# Fitting a helical minibinder to a RelE/ParE family toxin

How do you cover exposed hydrophobic side chains when they sit among arginines and glutamates? That is the problem posed by this site on a type II toxin-antitoxin system RelE/ParE family toxin from the Terrabacteria group. Its helical surface mixes nonpolar and charged groups, and a neighboring strand offers backbone atoms that need hydrogen bonds from either water or a binder.

Target sequence: MLLTYRVENANRRVEKQILRLPRQVRNRVARAILELETNPRPHRCKKLVDDIYRVRVGRYRVIYKIFDSEKLVLIGKVARRSEDTYSDIKELF

Starting minibinder, 87 residues: DNEELYRAKQELLRAFKEVEENDSRATRRRLRQAAKRFKRAVESSPNPEESFKSALRHVKLFLAVEDEEEEEEEEEEEEEEDDEHHQ

Every structure here is predicted, and every outcome comes from a computed assessment of the interface rather than a measurement.

In the starting model, binder helix 1 lies along the target helix carrying N27, R28, R31 and L34. Binder helix 3 runs from the target strand around V7 toward target R23 and R26. Substitutions always refer to the binder, and each variant is built on and compared with the baseline, meaning the best design so far.

## F62V

F62V is predicted to bind worse than the starting design. On helix 3, F62 only grazes target N27, and valine makes similarly marginal contact with target N27 and A30. Binder H58 gains contacts with the target strand, but binder L12 loses target L34. A short, branched side chain may have too little reach here, and the baseline keeps phenylalanine.

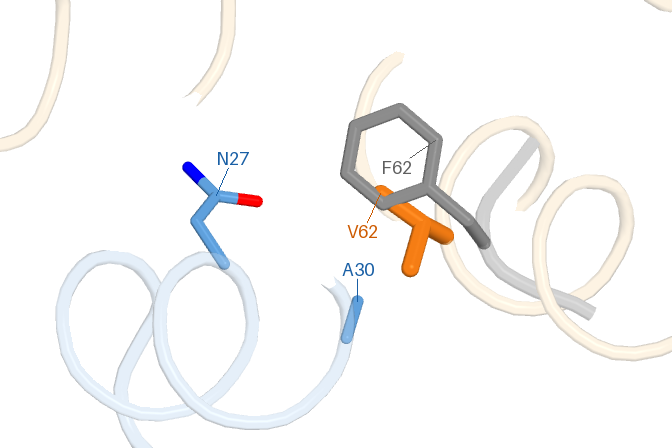
F62V beside target N27 and A30, with the old side chain in gray, the new one in orange and target residues in blue. In every panel, a dashed line is a polar contact in that particular model; the text follows the consensus of the predictions, so the two can differ.

## F62W

F62W is computed to be favorable and becomes the baseline. Tryptophan forms a hydrogen bond to target N27, plausibly the source of the gain, since its indole NH supplies a donor that phenylalanine and valine lack. Other changes may contribute: binder L13 reaches target R31 and E35, binder E66 pairs with target R23 as binder D23 lets go, and binder K17 no longer crowds the like-charged target R31.

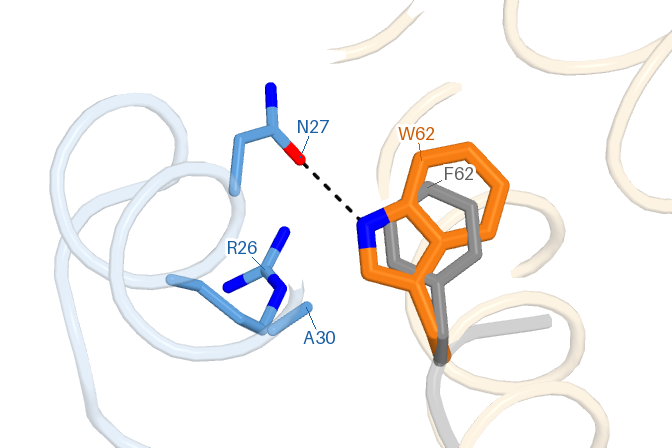
F62W with target R26, N27 and A30.

## A55N

With A55N, predicted binding is far worse. A55 on helix 3 hydrogen-bonds to target E37 through its backbone. Asparagine also bonds to that glutamate and touches target L34, while binder S54 loses its packing against target R6. The contacts hardly explain so large a penalty, though pressing a polar amide against leucine may be costly.

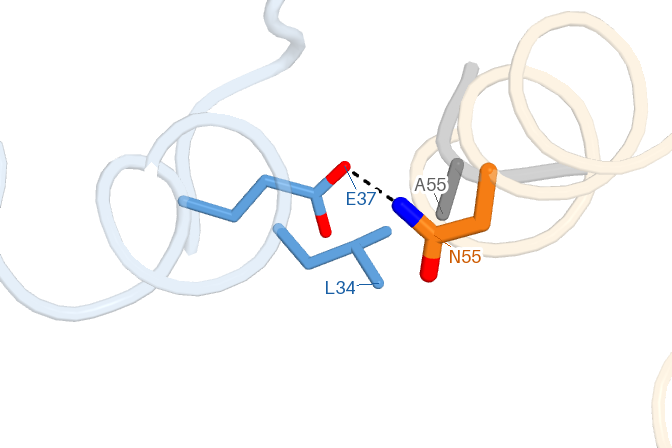
A55N with target L34 and E37.

## L13F+F16Y

The helix 1 pair L13F+F16Y is computed to be strongly unfavorable. Position 13 still meets target R31, L34 and E35, and position 16 keeps target N27, A30 and R31 while adding L34. However, hydrogen bonds disappear between binder K9 and the target L34 backbone, and between binder A55 and target E37. The extra bulk may disturb how the helix sits, but this variant alone cannot assign blame.

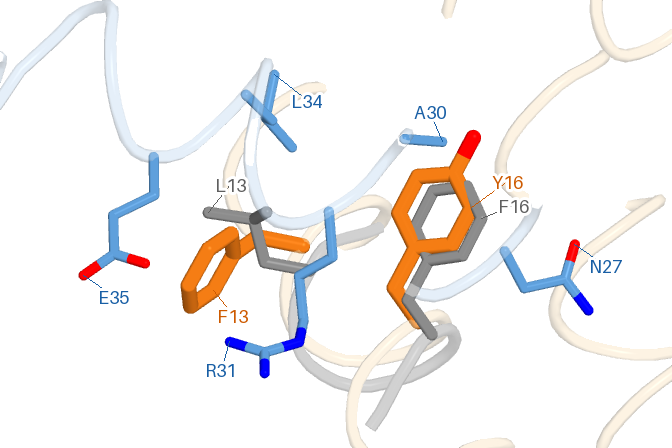
L13F+F16Y with target N27, A30, R31, L34 and E35.

## E73W

E73W leaves predicted binding about the same. The helix 3 glutamate forms a salt bridge with target R23, whereas tryptophan finds no lasting partner. That bridge appears dispensable, perhaps because binder E66 and E69 also serve the same arginine. The baseline retains E73.

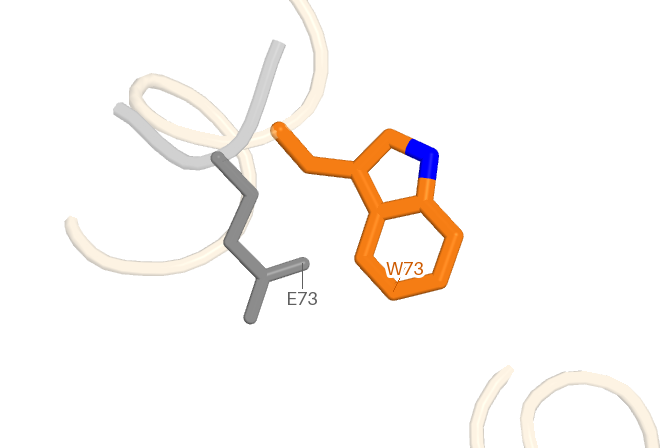
E73W, with the old binder overlaid on the new pose and no target residue near enough to draw.

## E20W

E20W is predicted to bind far worse. From helix 1, E20 forms salt bridges with target R28 and R31. Tryptophan still rests against target R28 but cannot compensate either charge, and the bond from binder A55 to target E37 also goes. The likely lesson is that these arginines need a counter-charge more than a large contact surface.

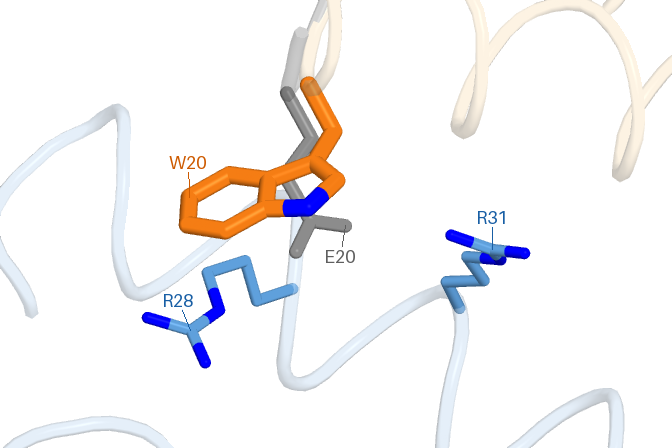
E20W with target R28 and R31.

## F16Y

On its own, F16Y is computed to be roughly neutral and is not carried forward. Either ring covers target N27, A30 and R31. This points to L13F, alone or combined with tyrosine, as the trouble in the earlier pair. The bond between binder A55 and target E37 vanishes here too, so its loss need not be damaging.

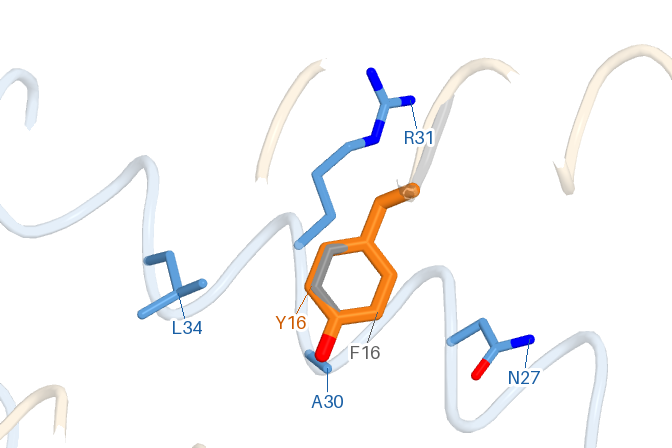
F16Y with target N27, A30, R31 and L34.

## L13N+R28Q

Predicted binding is much worse for L13N+R28Q. Leucine's packing against target R31, L34 and E35 gives way to glancing contacts with target M1 and L34. On helix 2, replacing binder R28 removes a like charge near target R23, along with most of that contact.

Binder Y6 and K9 pick up contacts near the target's N-terminus, while binder L12 loses target L34 and binder S51 loses its bond to target T4. Poorer hydrophobic coverage is a plausible cause, although the substitutions are not separated.

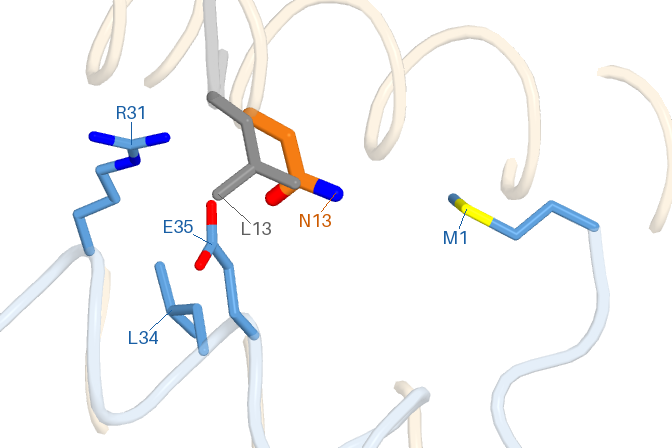
L13N with target M1, R31, L34 and E35.

## K9M+E73Q

K9M+E73Q is computed to be unfavorable. K9 on helix 1 lies against target L34, hydrogen-bonds to its backbone and forms a salt bridge with target E37. Methionine preserves only the packing. Q73 gives up the bridge to target R23, but E73W does that without a penalty, so the missing lysine ammonium group is the likelier cause.

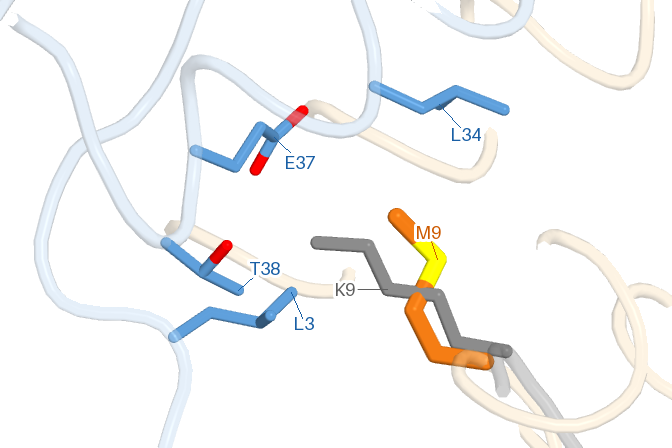
K9M with target L3, L34, E37 and T38.

## R57Y

R57Y makes little difference to predicted binding. This helix 3 position trades a salt bridge with target E8 for a hydrogen bond to target E15. With a glutamate available to either side chain, one polar interaction may offset the other. Arginine stays in the baseline.

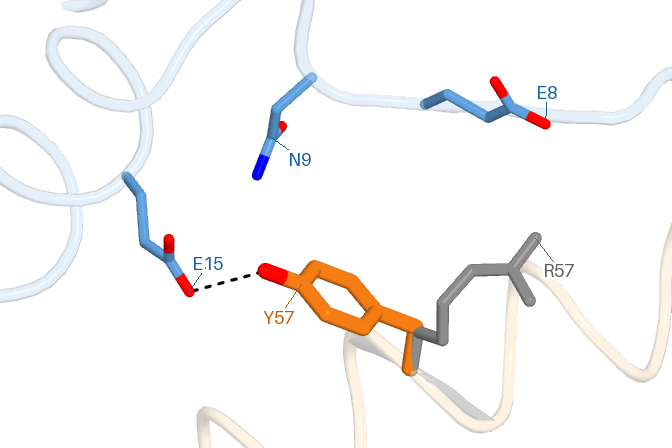
R57Y with target E8, N9 and E15.

## A55N+E73V

A55N+E73V is predicted to bind worse. N55 again contacts target L34 and E37, while V73 only brushes target R23 where glutamate forms a salt bridge. Binder S51 switches its hydrogen bond from target T4 to E37, and binder S54 loses the target V7 backbone. The result fits a cost for N55, though the contacts do not show why the pair suffers less than A55N alone.

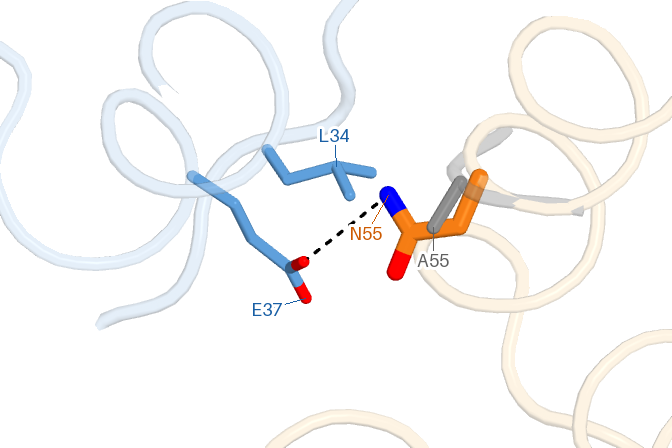
A55N, from A55N+E73V, with target L34 and E37.

## S54L

S54L is computed to be highly unfavorable. On helix 3, serine sits against target R6 and hydrogen-bonds to the backbone of target V7. Leucine touches target R6 and E8 but loses that bond, and the salt bridge from binder R57 to target E8 breaks as well. Nonpolar contact seems a poor replacement for a small hydroxyl beside this strand.

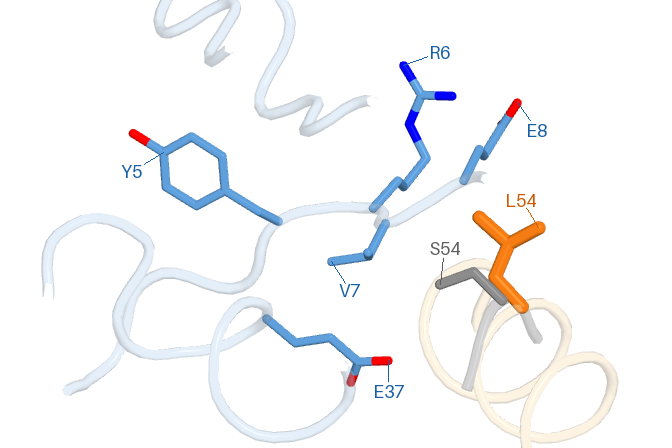
S54L with target Y5, R6, V7, E8 and E37.

## V65T+E69Q

For V65T+E69Q, predicted binding is essentially unchanged, and neither helix 3 substitution is kept. Position 65 loses target L19 but stays against target R26. At position 69, salt bridges with target R23 and R26 become hydrogen bonds. A neutral polar partner may suffice there, unless the two substitutions have opposing effects.

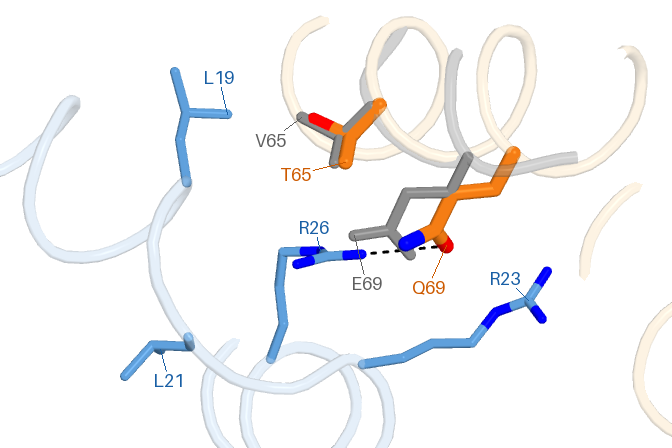
V65T+E69Q with target L19, L21, R23 and R26.

## L12W

The L12W variant is predicted to bind far worse. Both side chains reach target L34 from helix 1, so the larger ring finds no new partner. Meanwhile, binder K9 loses its packing against that leucine, and binder S54 bonds to target E8 instead of the V7 backbone. Bulk here seems to unsettle both contacting helices.

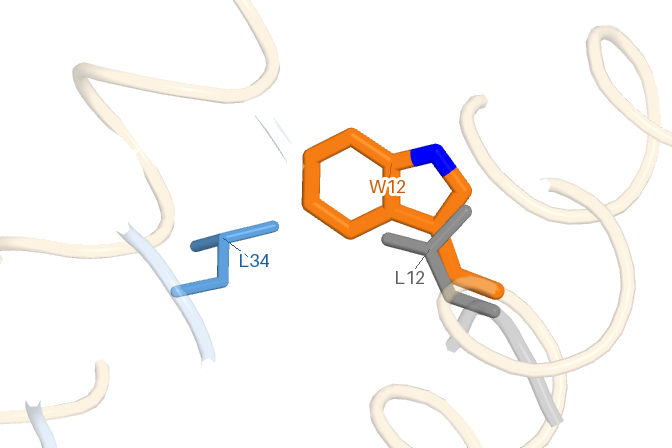
L12W with target L34.

## S54Y

S54Y is computed to be unfavorable. Like leucine, tyrosine lies against target R6 and E8, with loss of the bond to target V7 and of binder R57's salt bridge. Binder L61 also loses target E15. The penalty is smaller than leucine's, so size alone cannot explain it, and the shared loss of polar contacts is a likelier reason that both fall behind serine.

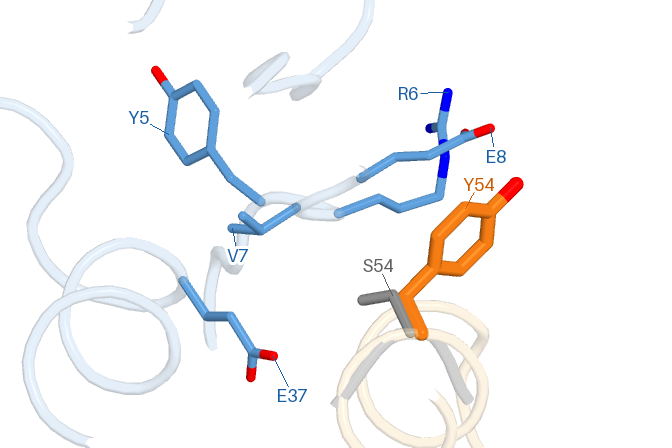
S54Y with target Y5, R6, V7, E8 and E37.

## F52S+V65A

F52S+V65A is predicted to bind better, and both helix 3 substitutions enter the baseline. Position 52 has no persistent target contact before or after, and A65 keeps target R26 while giving up L19. New packing joins binder F16 to target L34, binder L61 to target I18, and binder E69 to target R23. Losses include the bridge from binder E66 to target R26.

Smaller side chains may let the helix settle differently. The direct contacts do not explain the gain, however, and neither substitution can be credited alone.

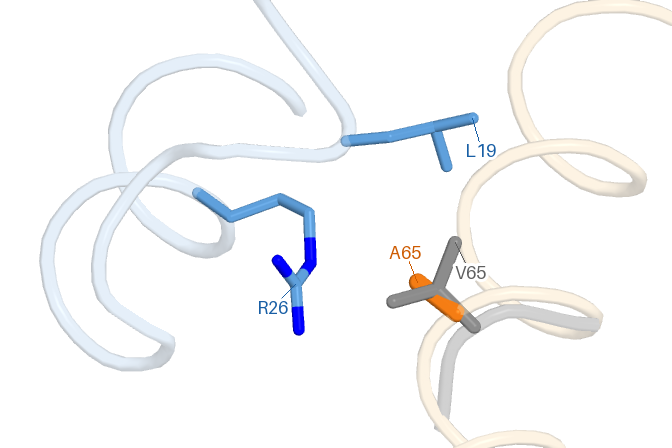
V65A with target L19 and R26.

## L13G+E20L

Against the new baseline, L13G+E20L is computed to be strongly unfavorable. Glycine removes position 13's contact with target L34 and may loosen helix 1. L20 touches target N27, R28 and R31 but forfeits the salt bridges, and binder K9 loses its bond to the target L34 backbone. Either substitution could be responsible, and both echo earlier losses at these positions.

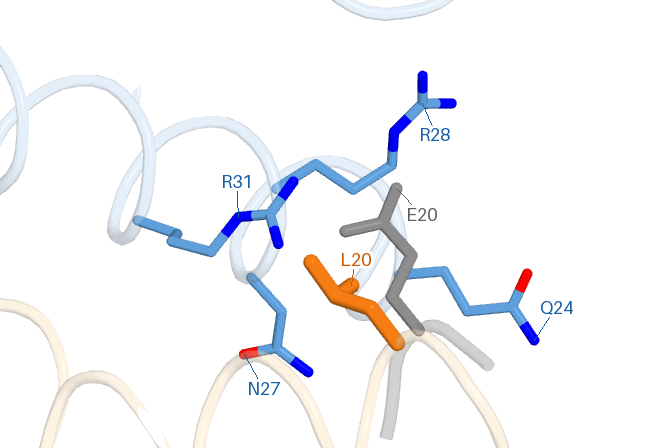
E20L with target Q24, N27, R28 and R31.

## What this target asks of a binder

The best design overall is F52S+F62W+V65A, which has a confidently modelled interface and is predicted to bind better than the start.

Final sequence: DNEELYRAKQELLRAFKEVEENDSRATRRRLRQAAKRFKRAVESSPNPEESSKSALRHVKLWLAAEDEEEEEEEEEEEEEEDDEHHQ

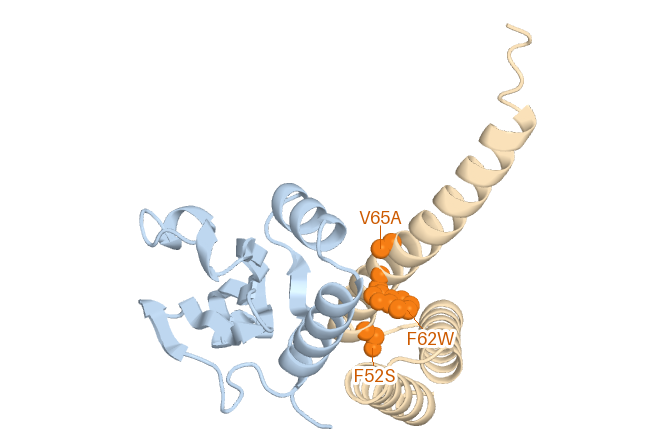
The final complex, with the target in pale blue, the binder in pale orange and side chains that differ from the start as orange spheres.

On binder helix 1, the predictions favor leucines at 12 and 13 around target L34, with phenylalanine or tyrosine at 16. Complementary charges flank this patch: binder K9 faces target E37, and binder E20 faces target R28 and R31.

On helix 3, they favor serine at 54 for bonding to the target strand, alanine at 55, and tryptophan at 62 to reach target N27. The small S52 and A65 are favored as a pair. Binder H58 and L61 also sit in the interface but are untested. There is more latitude at 57 and 73, and apparently at 69 if it stays polar.

The predictions argue against tryptophan at 12, asparagine at 55, valine at 62 and bulky replacements at 54. They also disfavor hydrophobic residues at 20 and, on the evidence of paired substitutions only, departures from leucine at 13.